The target is a DUF4399 domain-containing protein from a Gemmatimonadota bacterium.

Target sequence: MVLGCGGGGDTQEADAGMAEEAAVPARVTITQPADGAVVDAGPVLFVMETEGLEIVEAGNMNPGTGHHHLVVNGDIDWALPVPNDPGVHYHMGLAQTEFTIEDLTPGEHRVISVVADGVHIPLDPPVADTITITVR

Starting minibinder sequence: GERERERQRERDIPAMREFVRKGFALLRQQIDDPEILAEPVTDMFAKKFPKRIGHPVSPEVQEEFFKLLASLLAQ

Computed backbone of the complex, before any changes:
């Protein structure tokens, strides 16, 4: 996708270095597991896909970028940094787009994928997706 | 009037303190050097606290923020 440029004229394949604000709205989707999935005990792979932003390492504060966090059975205060409590918060600080959670207990789990900035504060407007899975 | 602005500050200062202390603690969990916390805490406060309280930060609340930040960084 090429960002539009108001001063760049009508050139096709316009110079991508002439950035404009006409970007696709940012969003994230947990594509695996599917919402409502029933999975066996053991490692569970979570896969996130994004649109309208670039996934980068934590610490990077560039506009239009972020990195993934997963929150399991927890709430998010959208104004504060995402916590890093073991068993609740999982941090993809090396620009990972997948993460395996090893020790989900049997039962239902609510899982939020949230994109945060380089200092772990959720993006504004929020870029997040929520699914529920059941571990048997 | 002035009485209403004073009551607002009386609510906002404790709200600011709670917000800033929690954000500082959370950032410190992931940032080893406390001396580099000033900028991210200031950015968090500037970007998020006005939205949380639903109005701009008064100069008095801003001054109290800087005092609290200095105190937190000195610990």
């Amino acid at each position: 996708m090429v960002l539009g440029c108001g001063g760049g004229g009508d050139t096709q394949e316009a110079d991508a270095g002439m950035a404009e604000e006409a970007a696709v709205p940012a969003r994230v989707t947990i594509t695996q597991p599917a919402d409502g999935a029933v999975v066996d005990a053991g490692p569970v792979l979570f896969v996130m896909e994004t649109e309208g932003l670039e996934i980068v390492e934590a610490g990077n504060m560039n506009p239009g970028t972020g990195h993934h966090h997963l929150v399991v059975n927890g709430d998010i205060d959208w104004a504060l940094p995402v916590p890093n409590d073991p068993g609740v918060h999982y941090h993809m600080g090396l620009a990972q787009t997948e993460f395996t959670i090893e020790d989900l207990t049997p039962g239902e789990h609510r899982v939020i994928s949230v994109v945060a900035d380089g200092v772990h504060i959720p993006l504004d407007p929020p870029v997040a997706d929520t699914i529920t899975i059941t571990v048997r | 009037g002035e009485r209403e602005r004073e009551r607002q500050r009386e609510r906002d200062i404790p709200a600011m303190r709670e917000f800033v202390r929690k954000g500082f603690a959370l950032l410190r969990q992931q940032i080893d050097d406390p001396e580099i916390l000033a900028e991210p805490v200031t950015d968090m406060f500037a970007k998020k606290f006005p939205k949380r309280i639903g109005h701009p930060v008064s100069p008095e609340v801003q001054e109290e923020f800087f005092k609290l930040l200095a105190s937190l960084l000195a610990q």

All structures and outcomes here are computed rather than measured, with changes in binding reflecting how a structure prediction model rates each variant's interface.

The first variant carries Lys67→Arg in the binder's helix 3, and predicted binding is about the same. Neither side chain makes steady contact with the target, so this exchange of positive residues probably has little to act on. The starting design remains the parent, the best design so far on which each variant is built.

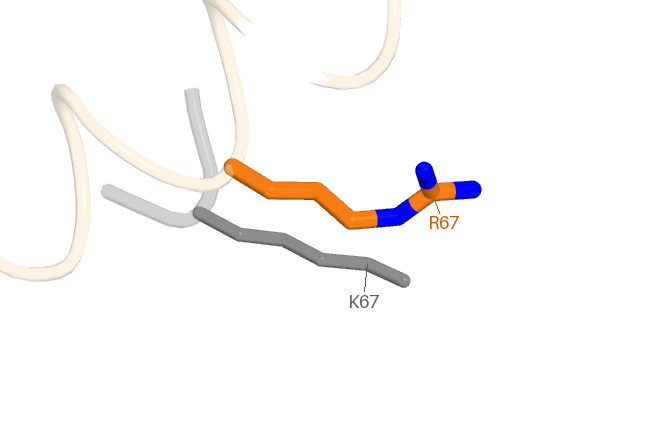
Lys67→Arg, with the old side chain in gray and the new in orange; target residues, blue in close-ups, are too distant to appear here. The close-ups each come from a single predicted structure, whose polar contacts are dashed; a bond that most other predictions lack is treated as absent in the text.

With Arg52→Lys in helix 2, computed binding goes down. Both residues form a salt bridge with the target's Asp77, so charge alone does not explain the difference. Arginine's longer reach and broad guanidinium group may engage the carboxylate better than lysine's single amine. Arg52 stays.

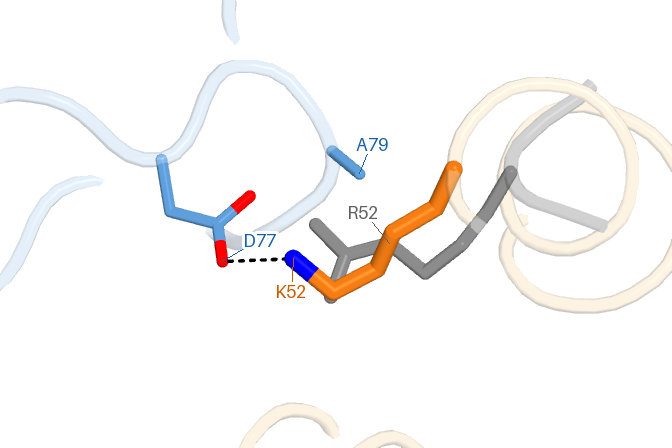
Arg52→Lys, with the target's Asp77 and Ala79.

Met44→Arg, also in helix 2, is expected to reduce affinity sharply. Methionine rests against the target's Ile121, whereas the arginine variant cannot be placed reliably on the target, leaving its contacts unknown. A plausible cause is the cost of bringing a charge against a hydrophobic surface. The substitution is dropped.

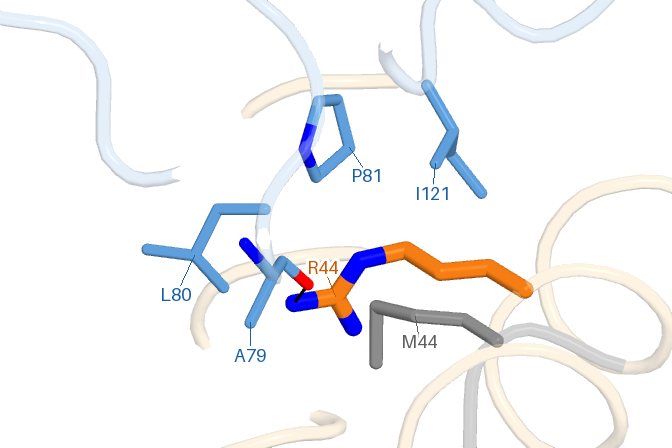
Met44→Arg, with the target's Ala79, Leu80, Pro81 and Ile121.

At the same position, Met44→Trp comes out ahead in the prediction. Tryptophan keeps the contact with the target's Ile121, extends over Leu80 and Pro81, and hydrogen-bonds to the backbone of Ala79. Its indole offers a wide nonpolar face and an NH donor, which seems to suit a hydrophobic loop with an accessible backbone. Although the binder's Gln30 loses its hydrogen bond to the target's His120, this variant becomes the parent.

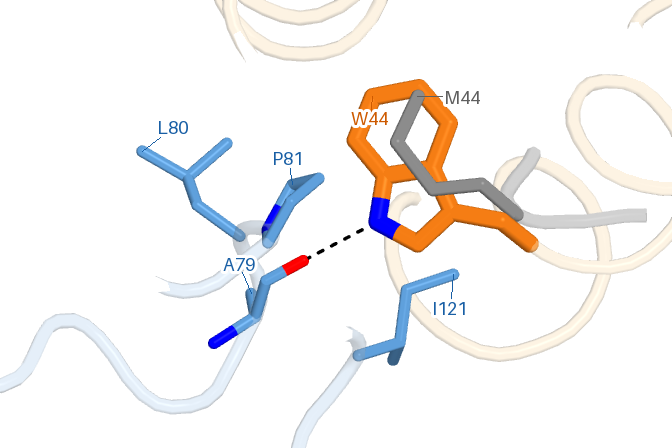
Met44→Trp, with the target's Ala79, Leu80, Pro81 and Ile121.

Ala25→Pro and Gln30→Pro, made together in helix 1, give a variant predicted to bind far worse. Position 25 has no steady target contact either way. In the parent, Gln30 lies against the target's Asn84 and His120 and hydrogen-bonds to His91; proline keeps only the His120 contact. Proline also lacks the backbone NH that a helix relies on, so either substitution could distort the fold. Their effects cannot be separated, and neither is kept.

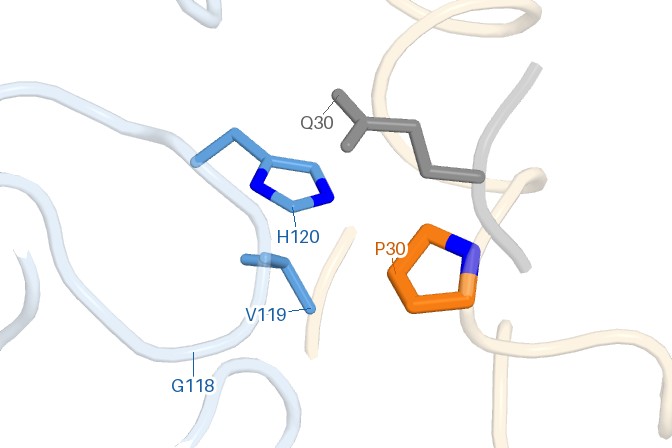
Gln30→Pro, with the old binder overlaid on the new pose beside the target's Gly118, Val119 and His120.

Leu26→Ile in helix 1 leaves predicted affinity essentially unchanged. Leucine touches the target's Leu80, Pro81 and Pro83, while isoleucine reaches only the prolines. A hydrophobic side chain of equal size appears to be tolerated, but the parent keeps leucine.

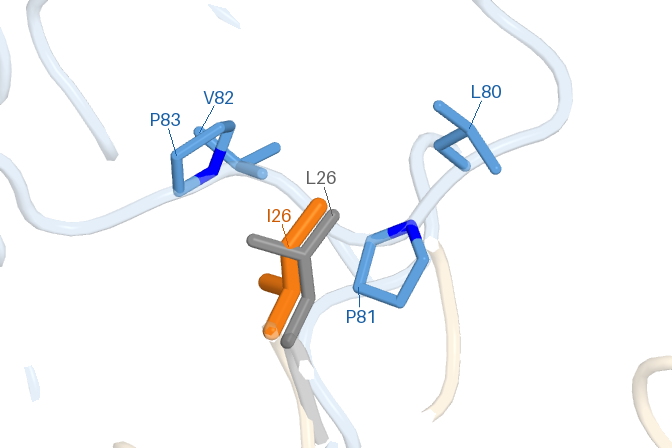
Leu26→Ile, with the target's Leu80, Pro81, Val82 and Pro83.

With Leu26→Val, predicted affinity decreases steeply. Like isoleucine, valine keeps the target's Pro81 and Pro83 and loses Leu80, so that loss alone cannot explain the outcome. Being one carbon smaller, valine may fill the space against the proline rings less well. Leu26 is retained.

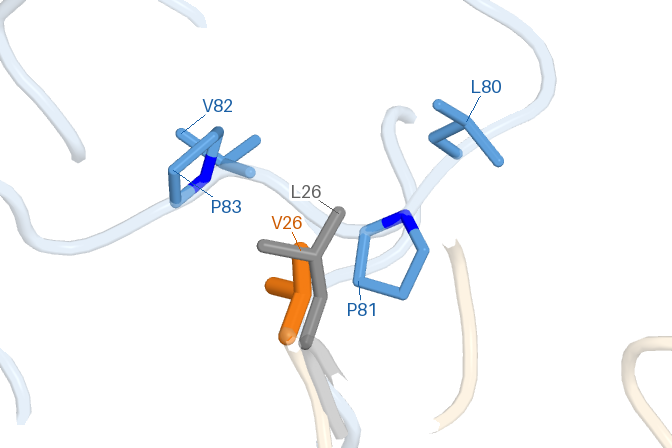
Leu26→Val, with the target's Leu80, Pro81, Val82 and Pro83.

Lys48→Tyr in helix 2 is expected to enhance affinity. Tyrosine gives up lysine's hydrogen bond to the backbone of the target's Trp78 but still sits against Ala79. Nearby, the binder's Lys47 gains packing and a salt bridge with the target's Asp124, while Trp44 slips off the target's Leu80. The benefit may come from the ring covering a small nonpolar patch, or indirectly from the neighbor's new charge pair. Tyr48 is carried forward.

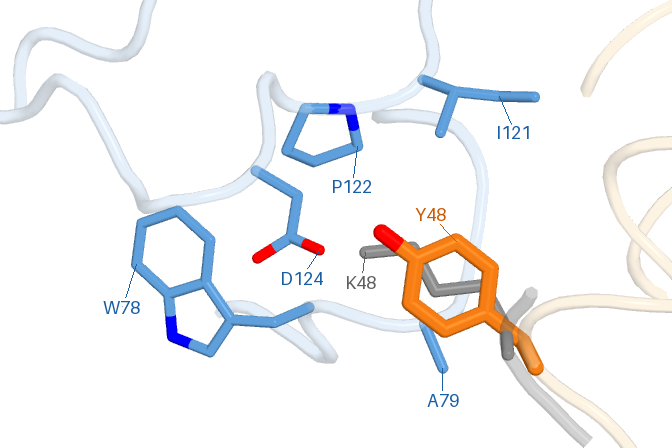
Lys48→Tyr, with the target's Trp78, Ala79, Ile121, Pro122 and Asp124.

When Lys51→Arg in helix 2 is combined with Gln62→Tyr in helix 3, computed binding goes up. Lys51 only grazes the target's Asp124, whereas arginine forms a salt bridge with it. Position 62 has no steady contact before or after, and the binder's Trp44 loses touch with the target's Pro81. The salt bridge is a plausible explanation, but neither substitution is tested alone. Both enter the parent.

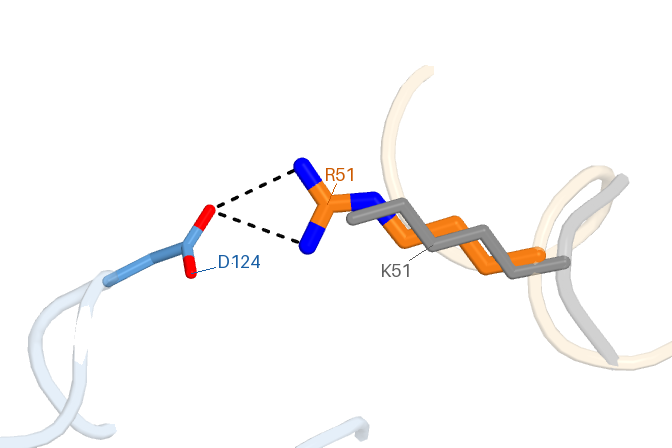
Lys51→Arg, with the target's Asp124.

Pro40→Ile in helix 2 comes out about level in the prediction. Proline sits against the target's Val119, which isoleucine only brushes. The binder's Gln29 and Gln30 lose their hydrogen bonds to the target backbone at Asn84 and Val82, while Gln30 gains one to the target's His120. These and other shifts may roughly cancel, and Pro40 stays.

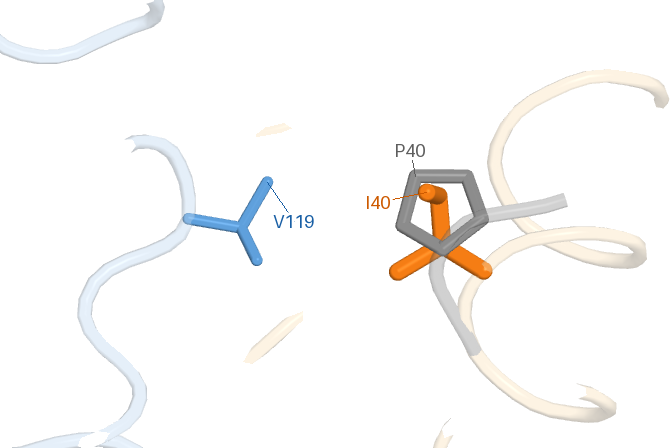
Pro40→Ile, with the target's Val119.

Ile31→Phe, in the loop after helix 1, falls far behind in the prediction. Isoleucine contacts the target's Val119 and His120, but phenylalanine keeps only Val119. The binder's Gln29 and Gln30 also let go of the target's Asn84, and Pro40 leaves the target's Val119, suggesting that the bulky ring displaces its neighbors. The parent is unchanged.

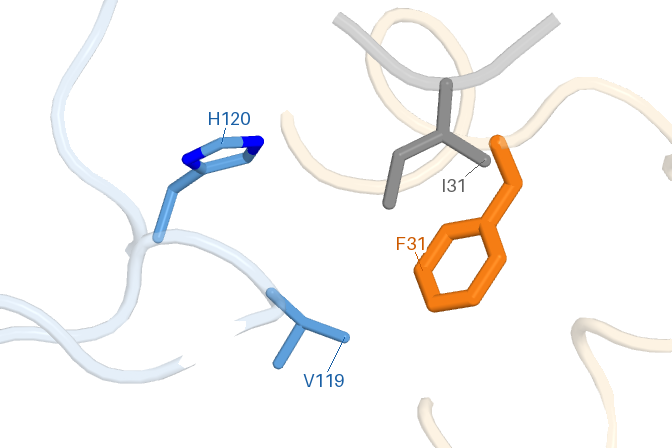
Ile31→Phe, with the target's Val119 and His120.

For Ile36→Met in helix 2, the predicted loss of affinity is large. Neither residue has a steady target contact, yet the binder's Gln29 and Gln30 lose their hold on the target's Asn84, and Gln30 its bond to the target's Val82. The branched isoleucine may support the binder's own fold in a way that flexible methionine does not. Ile36 is kept.

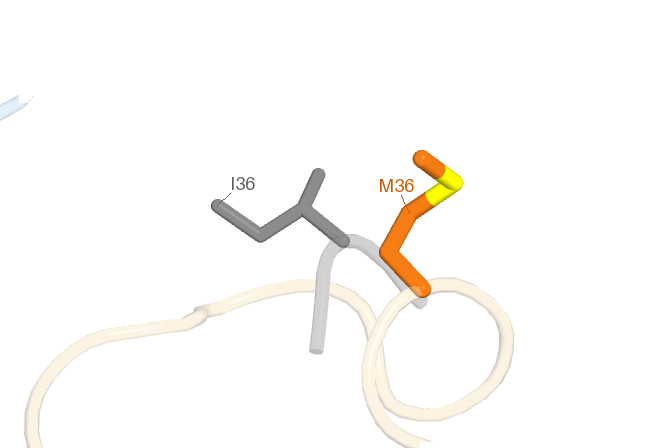
Ile36→Met, with no target residue near enough to be drawn.

The Thr42→Val variant, altered in helix 2, is predicted to bind worse and is set aside. Position 42 makes no lasting target contact in either form, though the binder's Ile31 loses contact with the target's His120. Valine replaces a hydroxyl with a methyl group, which might disturb local structure, but the contacts give no direct explanation.

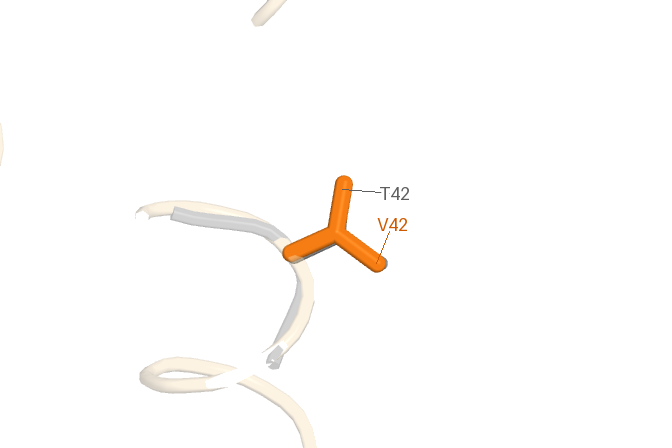
Thr42→Val, with no target residue close enough to show.

Arg28→Lys in helix 1 sends computed binding down sharply. The charge is conserved, and neither residue steadily touches the target. Even so, the binder's Gln29 and Gln30 disengage from the target's Asn84, and Ile31 from the target's His120. Arginine may help to position this end of the helix, and it remains in the parent.

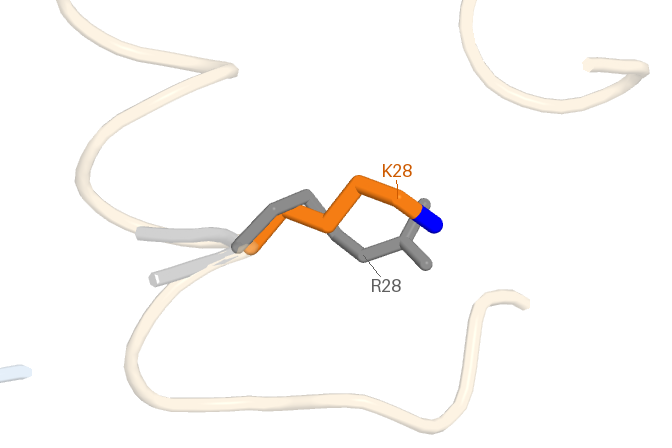
Arg28→Lys, with no target residue within drawing range.

Lys47→Arg in helix 2 makes little difference to predicted affinity. Both residues lie against the target's Asp124 and form a salt bridge with it, and the binder's Tyr48 now touches that aspartate too. Either positive side chain seems adequate here, unlike at position 52. The parent keeps Lys47.

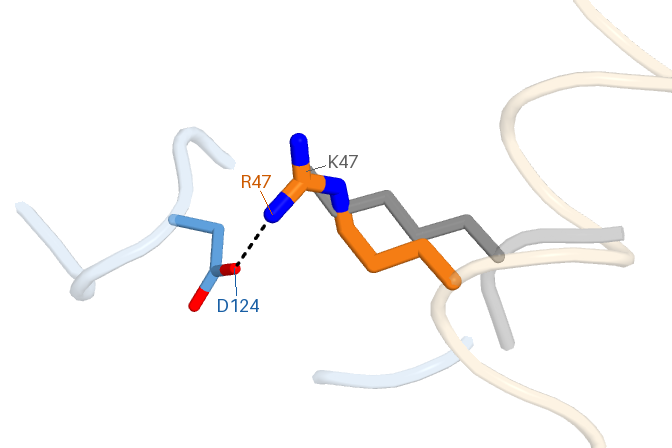
Lys47→Arg, with the target's Asp124.

Phe19→Leu in helix 1 is expected to reduce affinity greatly. Phenylalanine covers the target's Ala79 and Leu80, whereas leucine makes only glancing contact with Leu80. Hydrophobic character alone appears insufficient without the ring's reach and area, so Phe19 stays.

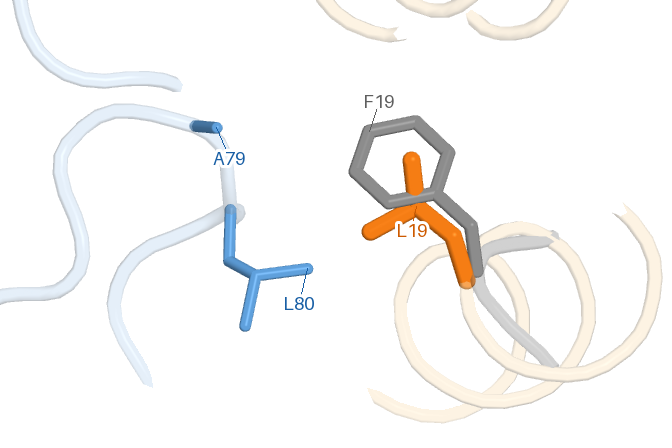
Phe19→Leu, with the target's Ala79 and Leu80.

With Gln29→His in helix 1, the variant comes out far behind in the prediction. Glutamine hydrogen-bonds to the backbone of the target's Asn84, while histidine finds no steady partner, perhaps because its ring cannot match the flexible amide's geometry. That bond is also lost in the neutral Pro40→Ile variant, so it is unlikely to be the whole story. Here the binder's Gln30 additionally stops resting against the target's Asn84, which may matter. Gln29 is retained.

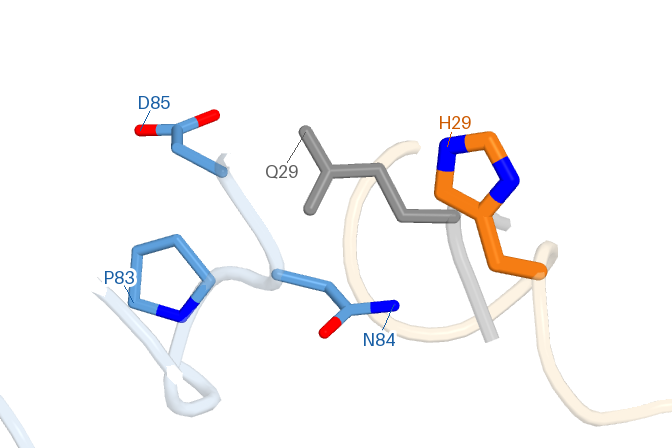
Gln29→His, with the target's Pro83, Asn84 and Asp85.

Pairing Tyr48→Met with Arg52→His in helix 2 decreases predicted affinity by a wide margin. Methionine still touches the target's Ala79, but histidine, shorter than arginine and mostly uncharged, loses the salt bridge to the target's Asp77. The binder's Lys47 also loses its bridge to the target's Asp124. Weaker charge pairing is a likely cause, though it cannot be assigned to one substitution. Neither is adopted.

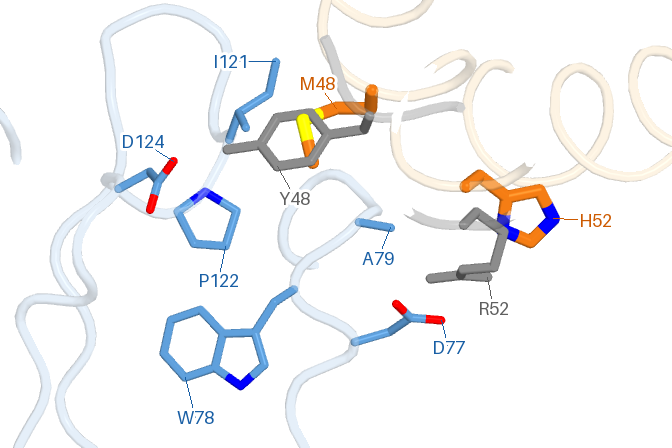
Tyr48→Met and Arg52→His, with the target's Asp77, Trp78, Ala79, Ile121, Pro122 and Asp124.

The best design overall carries Met44→Trp, Lys48→Tyr, Lys51→Arg and Gln62→Tyr. It is predicted to bind far better than the starting design, and its interface is modelled with confidence.

Final sequence: GERERERQRERDIPAMREFVRKGFALLRQQIDDPEILAEPVTDWFAKYFPRRIGHPVSPEVYEEFFKLLASLLAQ

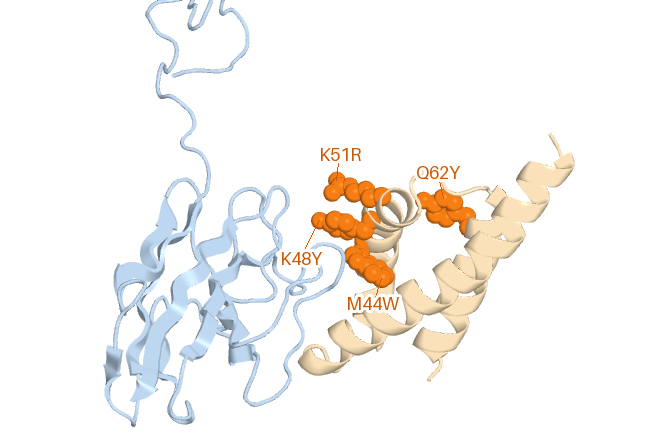
The final complex, with the target in pale blue, the binder in pale orange and the side chains that differ from the start as orange spheres.

The predictions favor a binder that covers the target's hydrophobic loops with well-fitted side chains. Along the target's Ala79 to Pro83, that means aromatic residues at binder positions 19 and 48, and leucine or isoleucine at 26, supported by Lys22 and Leu27. The binder's Trp44 links the two loops, hydrogen-bonding to the target's Ala79 backbone while resting on Ile121. The binder's Leu27, Ile31 and Pro40 gather around the target's Val119.

Around this patch, the predictions favor positive charges facing the target's aspartates: arginine at 52 for Asp77, and lysine or arginine at 47, probably with arginine at 51, for Asp124. They also favor keeping the binder's Gln29 and Gln30 against the target's Val82 to Asn84 stretch.

The changes to avoid are arginine at 44, smaller side chains at 19 or 26, a bulky ring at 31, histidine at 29 and prolines within helix 1. The binder's Arg28, Ile36 and Thr42 are also best preserved: they make no steady target contact, yet even conservative substitutions there lower predicted affinity.